# Mutations in a nanobody directed at a RelE/StbE toxin

The target was a RelE/StbE family addiction module toxin from Bacteroidota.

Target sequence: MNSFEEEEIIFDVVATVAFKKDKKRYSKSSKKIEKVSVIDILQRKGVEGIPNEMKPHYLKGQYKDCLVCHIEGDFLIIWIQDNEEKVIYLMRLGSHSELFK

Starting nanobody, numbered sequentially rather than by an antibody scheme: QVQLVETGGGLVQPGGSLRLSCTASGFTFGDAAMRWVRQAPGKGLEWLSGIGVFSDLPTYADSVKGRFTISRDNAKNTLYLQMNSLQPDDTAVYFCAARFLPEDGPNPRESSKVYWGQGTQVTVSS

Modelled complex:
Amino acid sequence: MNSFEEEEIIFDVVATVAFKKDKKRYSKSSKKIEKVSVIDILQRKGVEGIPNEMKPHYLKGQYKDCLVCHIEGDFLIIWIQDNEEKVIYLMRLGSHSELFK
Amino acid sequence: QVQLVETGGGLVQPGGSLRLSCTASGFTFGDAAMRWVRQAPGKGLEWLSGIGVFSDLPTYADSVKGRFTISRDNAKNTLYLQMNSLQPDDTAVYFCAARFLPEDGPNPRESSKVYWGQGTQVTVSS
Repeated sequence: MNSFEEEEIIFDVVATVAFKKDKKRYSKSSKKIEKVSVIDILQRKGVEGIPNEMKPHYLKGQYKDCLVCHIEGDFLIIWIQDNEEKVIYLMRLGSHSELFK
Repeated sequence: QVQLVETGGGLVQPGGSLRLSCTASGFTFGDAAMRWVRQAPGKGLEWLSGIGVFSDLPTYADSVKGRFTISRDNAKNTLYLQMNSLQPDDTAVYFCAARFLPEDGPNPRESSKVYWGQGTQVTVSS
């Protein structure tokens, strides 16, 4: 038996109002194109699919229970991962100064 | 009112093809994560394929990879499942499902909900 009771882990990916507003602000940016691949990774594997060089980790303070990673440079994506319901809630998108005021 | 309506099921011979459609209303279609799920006689629900928000790369269960193709047309509020090389063990009721946030406050877990269609029967038999 290669994998006992193994199911493919696939997440629904949905977005908050805040994320949609953040995304609209970056709609003309080349960064929009690159974040598509991060969202696809989250859908397929959640945080475990994020490469270590993107520095995935849990946040504290105002973003308690949220995960974050660096899409590139100072460009961050913040989300909540619910492993029981298999859903990713995209929360925020932007630079450190925008997201951590 | 949220509605999902599946069409396109029917009787097909082994090796045949069918295209399922799921027409959605009552929410902003492009904001939803969409998926196809089936239930074979006497079995539980089996996830088949999904496509999320802001993503053009669909996902597939190993059991249908290479035979089934999910796609969405946001202008028509319609999700599709193209099914090729159908075999008798593909016989099931096929459901589409949608998850989205109804623009409620900062508690996404409390406002998130999955909506289901009524299903469409696919029967593969010689």

All structures and binding outcomes described here were computed, and none was measured.

## V53→T

Binder V53, in CDR2, lay against target V13 and V14 and shared a main-chain hydrogen bond with V13. With V53→T in place, the target was predicted to be engaged about as well as by the starting design, which remained the baseline. T53 made no stable contact, suggesting that the valine's contacts contributed little in this setting.

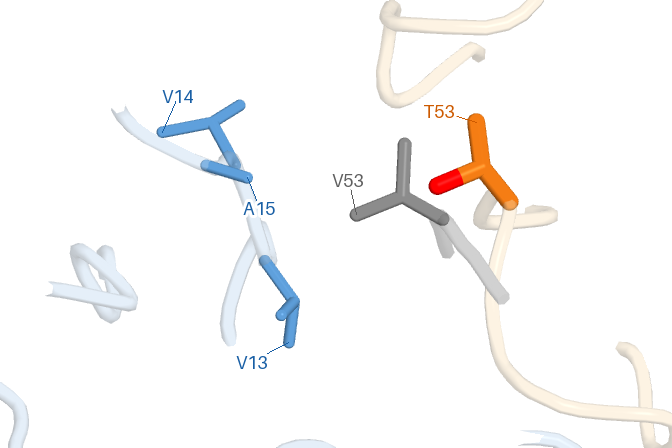
V53→T beside target V13, V14 and A15, with the old side chain in gray, the new one in orange and target residues in blue. Throughout, dashed lines are the polar contacts of just the one model drawn; a bond that most other predictions lack is treated as absent in the text.

## L57→Y

Binder L57, also in CDR2, rested on target D40. Modelled binding held roughly steady with L57→Y, and the mutation was not kept. Tyrosine still met D40 and added a backbone hydrogen bond to target Q43, while binder F54 lost target A15. The larger ring apparently offered no net benefit.

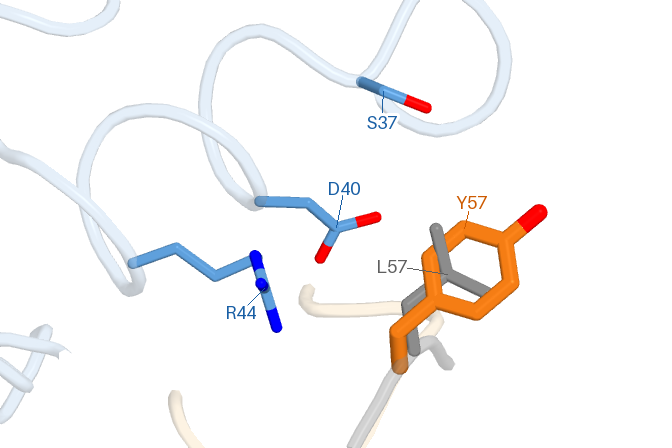
L57→Y with target S37, D40 and R44.

## L101→F

In CDR3, binder L101 touched target V14, T16 and Y89. With L101→F, predicted binding came out weaker than for the baseline. The ring exchanged T16 for target A15. Elsewhere, binder F54 traded target L90 for K20, and binder T59 lost target I10, so accommodating the ring may have disturbed CDR2.

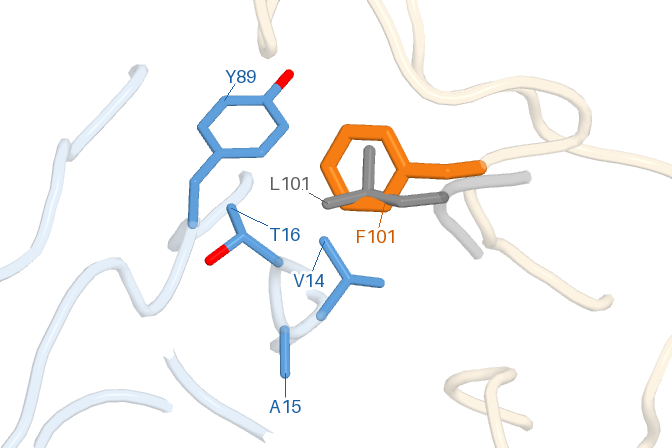
L101→F with target V14, A15, T16 and Y89.

## V53→L + E103→L + P108→W + S112→L

Binder V53 contacted target V13 and V14. In CDR3, E103 had no stable partner, P108 lay on target I80, Y89 and M91, and S112 hydrogen-bonded to Y89. The model suggested that these mutations together hindered recognition, and they were dropped.

Binder L53 and L112 touched more target residues but lost their hydrogen bonds, W108 kept the proline's partners, and L103 remained free. Added hydrophobic bulk seemingly failed to replace the polar contacts, although no single mutation could be blamed.

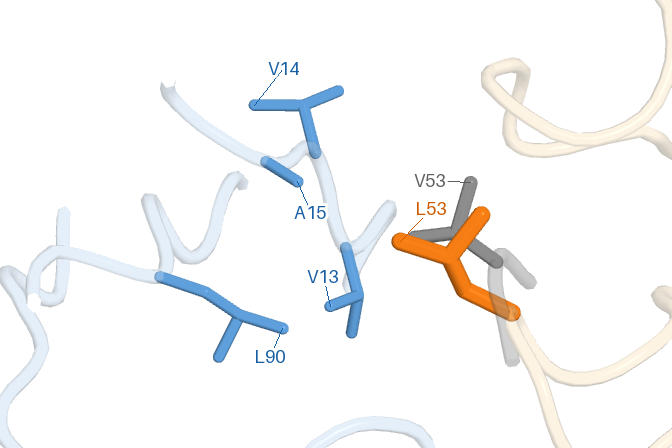
V53→L with target V13, V14, A15 and L90.

## V53→T + F54→V + P58→T + N107→D

Next to binder V53, F54 occupied a largely hydrophobic patch formed by target A15, F19, K23, I39 and L90. The backbone of binder P58 hydrogen-bonded to target R44, and N107 in CDR3 had no stable contact. This mutant was predicted to bind better and became the baseline.

V54 retained the patch except for A15, and T53 hydrogen-bonded to the backbone of target V13. T58 and D107 only grazed target R44 and I80, respectively. Binder L57 gained packing against target Q43 and R44, and binder P108 reached target T16, while binder R109 lost its salt bridge to target D82. A smaller residue at 54 may have let CDR2 settle more closely, but the credit could not be assigned, and V53→T alone had been neutral.

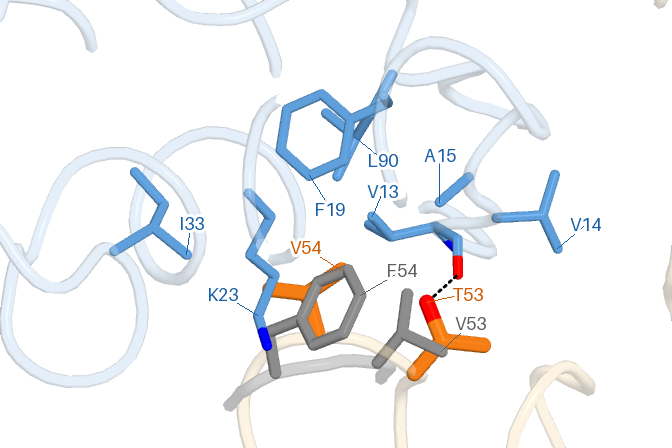
F54→V and V53→T with target V13, V14, A15, F19, K23, I33 and L90.

## G50→N + L57→R + T58→D + R109→Y

In CDR2, G50 and T58 lightly touched target Q43 and R44, respectively, and L57 lay against target D40, Q43 and R44. Binder R109 paired with target D65 and leaned on I80 and Y89. The computed outcome was a regression from the baseline.

The binder shifted on the target. N50 reached target I9, R57 kept only D40, and D58 had no stable partner. Y109 gained target M91 and a backbone hydrogen bond to Y89 but lacked the salt bridge, and binder T53 lost its bond to target V13. These losses plausibly outweighed the gains, with individual contributions unresolved.

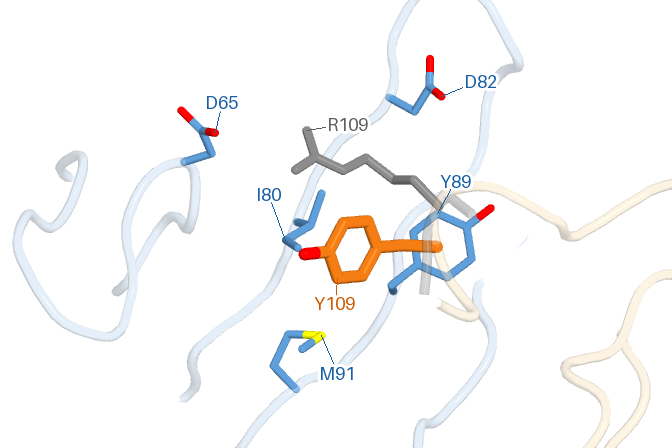
R109→Y with target D65, I80, D82, Y89 and M91.

## R35→W

Binder R35, in CDR1, formed a salt bridge with target D12. With R35→W in place, the modelled target was engaged less well than by the baseline. Tryptophan still touched D12 but could not complement its charge, the likely cause. Binder R99 also lost a hydrogen bond to the backbone of target E85.

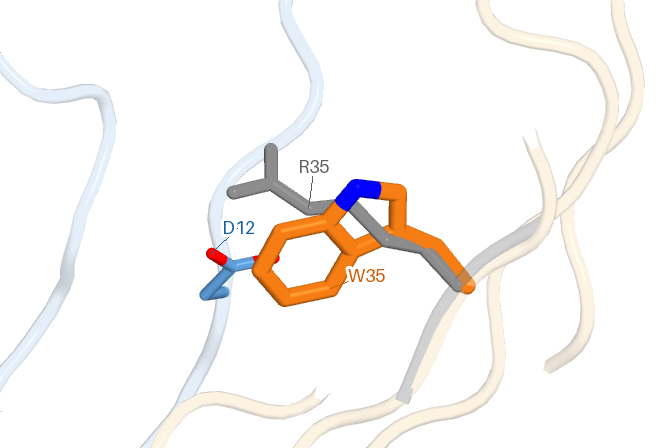
R35→W with target D12.

## P108→E

Binder P108 sat against target T16, I80, Y89 and M91. Predicted binding dropped sharply with P108→E. Glutamate held none of these contacts, and binder D104 and R109 lost target V17 and Y89, respectively. A carboxylate is costly to strip of water and probably suited this mostly nonpolar surface poorly.

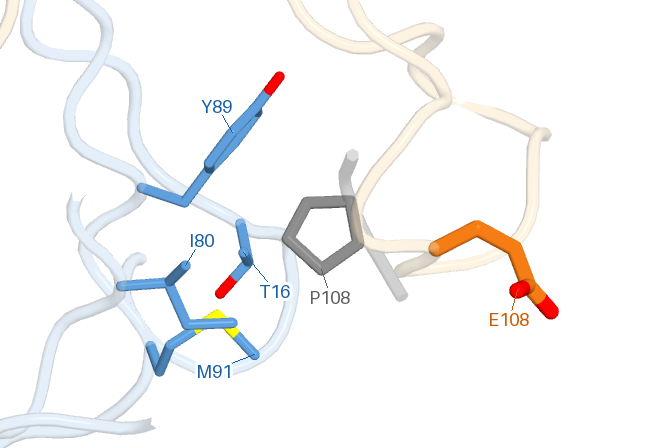
P108→E with target T16, I80, Y89 and M91.

## L57→G

Binder L57 touched target D40, Q43 and R44, with a backbone hydrogen bond to Q43. With L57→G, computed binding came out stronger, and the mutation joined the baseline.

Glycine kept only the hydrogen bond, but its neighbours gained contacts. Binder T53 formed a main-chain bond with target V13, the T58 backbone bonded to target R44, and binder T59 met target Q43. Removing the side chain may have given CDR2 the room or flexibility to bring its backbone against the target.

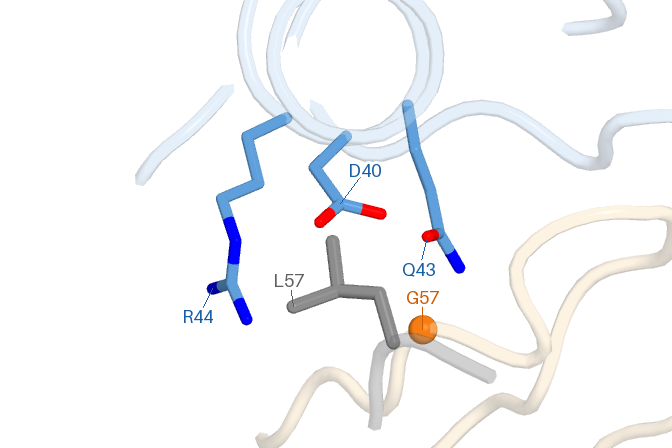
L57→G with target D40, Q43 and R44.

## P102→V

Binder P102, in CDR3, had no stable target contact. The model suggested that P102→V enhanced recognition, and it was carried forward into the baseline. Valine made no stable contact either, and binder R99 lost target V14, so the contacts did not explain the gain. An effect on loop conformation was possible.

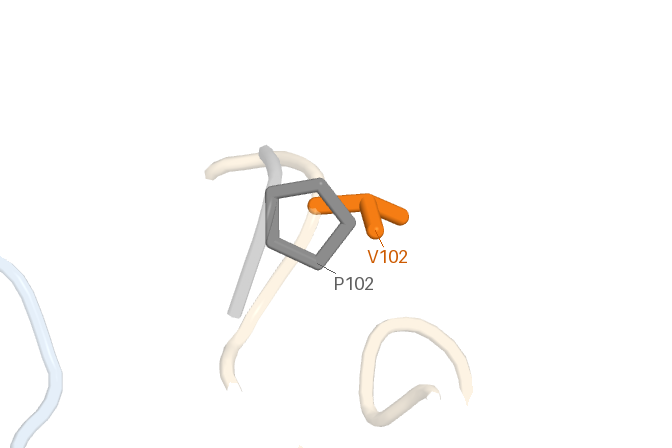
P102→V, with no target residue near enough to be drawn.

## T53→F + V54→K + G57→M + S112→V

Binder T53, G57 and S112 hydrogen-bonded to target V13, Q43 and Y89, respectively, while binder V54 met target F19, K23, I39 and L90. Relative to the baseline, this mutant was predicted to be worse.

K54 left the patch and only brushed target E34, while F53 took over I39 and L90 and gave up the bonds to V13. M57 added packing, V112 kept Y89 without the hydrogen bond, and binder S55 lost its bond to target D40. Placing a charge at a hydrophobic site may have rearranged CDR2, though that mutation was not tested alone.

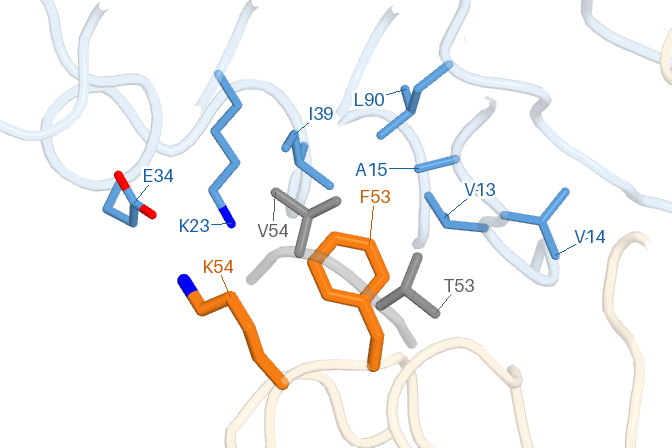
T53→F and V54→K with target V13, V14, A15, K23, E34, I39 and L90.

## R109→P

Binder R109 formed a salt bridge with target D65 and lay along I80 and Y89. R109→P gave a large predicted regression. Proline touched only target M91, and losses spread to the main-chain bond of binder T53, the bridge from binder R99 to target E85, and the contact of binder P108 with target T16. Besides removing the charge, proline may have distorted CDR3.

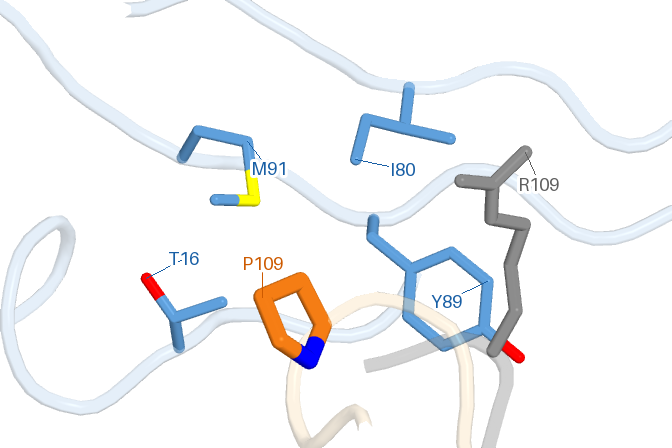
R109→P with target T16, I80, Y89 and M91, the old binder superimposed on the new pose.

## R109→F

The same arginine, partner of target D65, I80 and Y89, was replaced by phenylalanine. The target was predicted to be engaged less well than by the baseline. The ring kept I80 and Y89 and added target D82, but the salt bridge disappeared and binder P108 again lost target T16. Packing apparently replaced only part of the arginine's contribution.

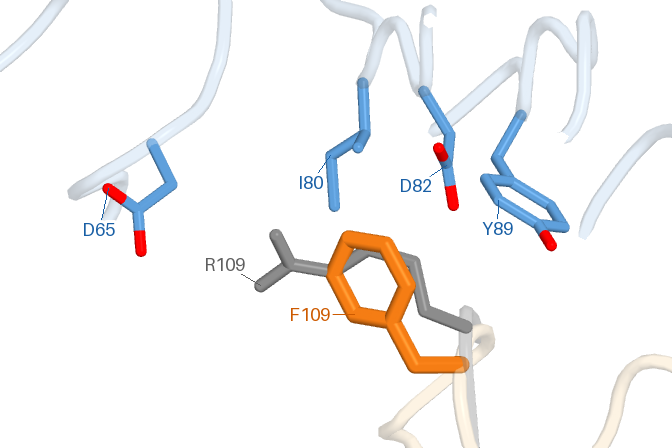
R109→F with target D65, I80, D82 and Y89.

## S112→F

Binder S112 touched and hydrogen-bonded to target Y89. Modelled binding fell steeply with S112→F. The ring contacted target V14, V87 and Y89, but the hydrogen bond was gone and binder R99 lost V87. A small polar residue seemed preferable, consistent with the combined mutants carrying leucine or valine here.

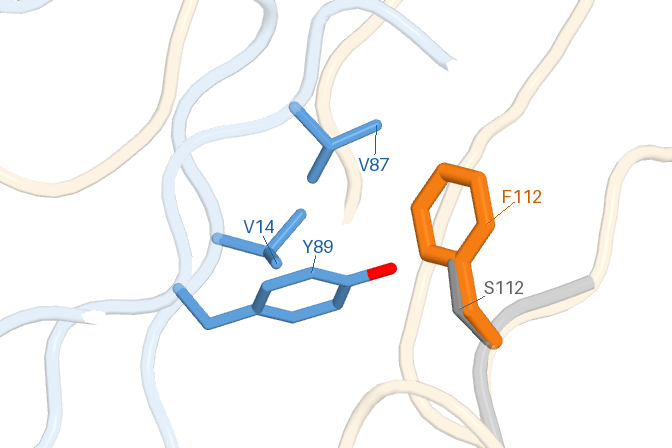
S112→F with target V14, V87 and Y89.

## P108→E in the G57, V102 background

Binder P108 still lay on target T16, I80, Y89 and M91 in the updated baseline. With P108→E, predicted binding came out far weaker. This time the binder shifted, and E108 made only a backbone hydrogen bond to target K20, while binder T53, V54 and R99 each lost a contact. The repeated result supported a need for nonpolar packing here, perhaps aided by proline's rigidity.

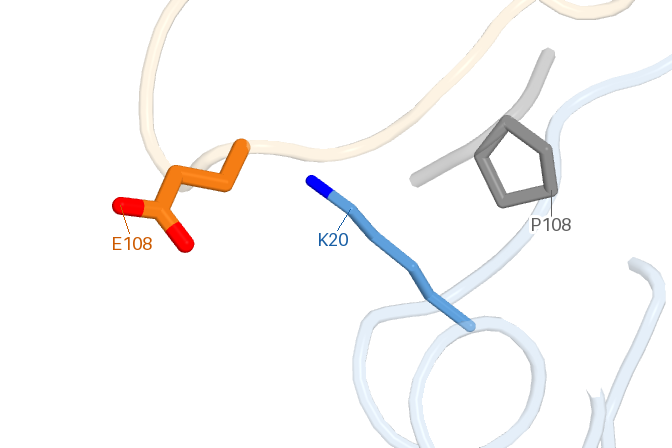
P108→E with target K20, the old binder superimposed on the new pose.

## L101→Y

Binder L101 rested against target V14, T16 and Y89. The model suggested that L101→Y severely hindered recognition. Tyrosine exchanged V14 for target A15, binder T53 lost its main-chain bond, and binder V54 lost target F19 and L90. As with phenylalanine, an aromatic ring here appeared to unsettle CDR2.

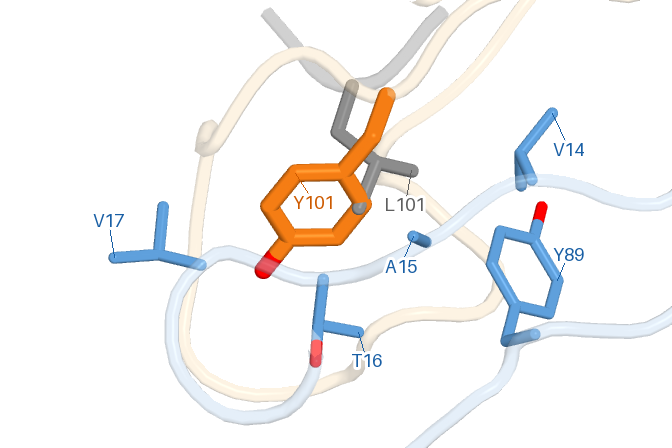
L101→Y with target V14, A15, T16, V17 and Y89.

## R99→S

Binder R99, in CDR3, formed salt bridges with target D12 and E85 and touched V87. Against the baseline, R99→S was computed to be far worse. Serine hydrogen-bonded to D12 but reached neither E85 nor V87, and binder T53 lost its main-chain bond. Arginine's charge and length probably both mattered.

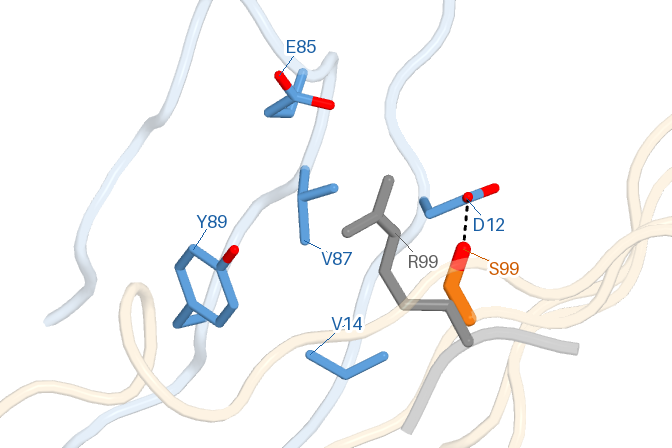
R99→S with target D12, V14, E85, V87 and Y89.

## R99→E

This mutation reversed the charge of the binder residue bridging target D12 and E85. The prediction was a large regression from the baseline. Glutamate retained only target V87, and binder T53, S55 and T59 each lost a contact. Loss of both salt bridges was the likely cause, possibly compounded by repulsion.

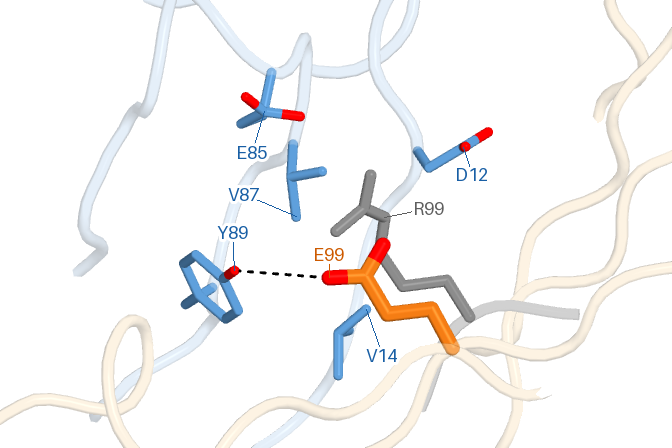
R99→E with target D12, V14, E85, V87 and Y89.

## V53→T + F54→V + L57→G + P58→T + P102→V + N107→D

The best design carried these six mutations. It was predicted to bind far better than the starting nanobody, with a confidently modelled interface.

Final sequence: QVQLVETGGGLVQPGGSLRLSCTASGFTFGDAAMRWVRQAPGKGLEWLSGIGTVSDGTTYADSVKGRFTISRDNAKNTLYLQMNSLQPDDTAVYFCAARFLVEDGPDPRESSKVYWGQGTQVTVSS

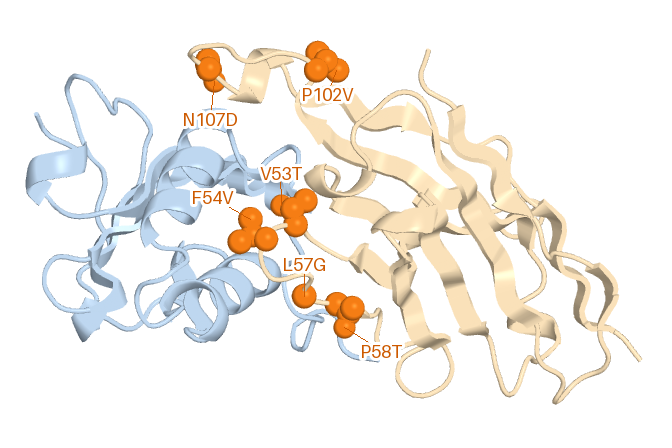
The final complex, with the target in pale blue, the binder in pale orange and side chains that differ from the start as orange spheres.

The predictions favored arginines facing the target's acidic residues: binder R35 and R99 at D12, R99 also at E85, and R109 at D65. Every replacement tried at these positions gave a poorer mutant. Around target V14, T16, I80, Y89 and M91, they favored aliphatic L101, compact P108 and small, hydrogen-bonding S112 in the binder.

In CDR2, the favored design used small side chains and backbone hydrogen bonds: T53 against target V13, hydrophobic V54 on target F19, I39 and L90, and G57 and T58 against target Q43 and R44. Of these, only glycine was shown to help as a single mutation. Binder D31, W47 and S55 also contacted target K20, I10 and D40, respectively, but were never varied.

The predictions argued against acidic residues at binder positions 99 and 108, aromatic rings at 101 and 112, proline at 109, and generally against extra packing gained at the expense of a salt bridge or hydrogen bond.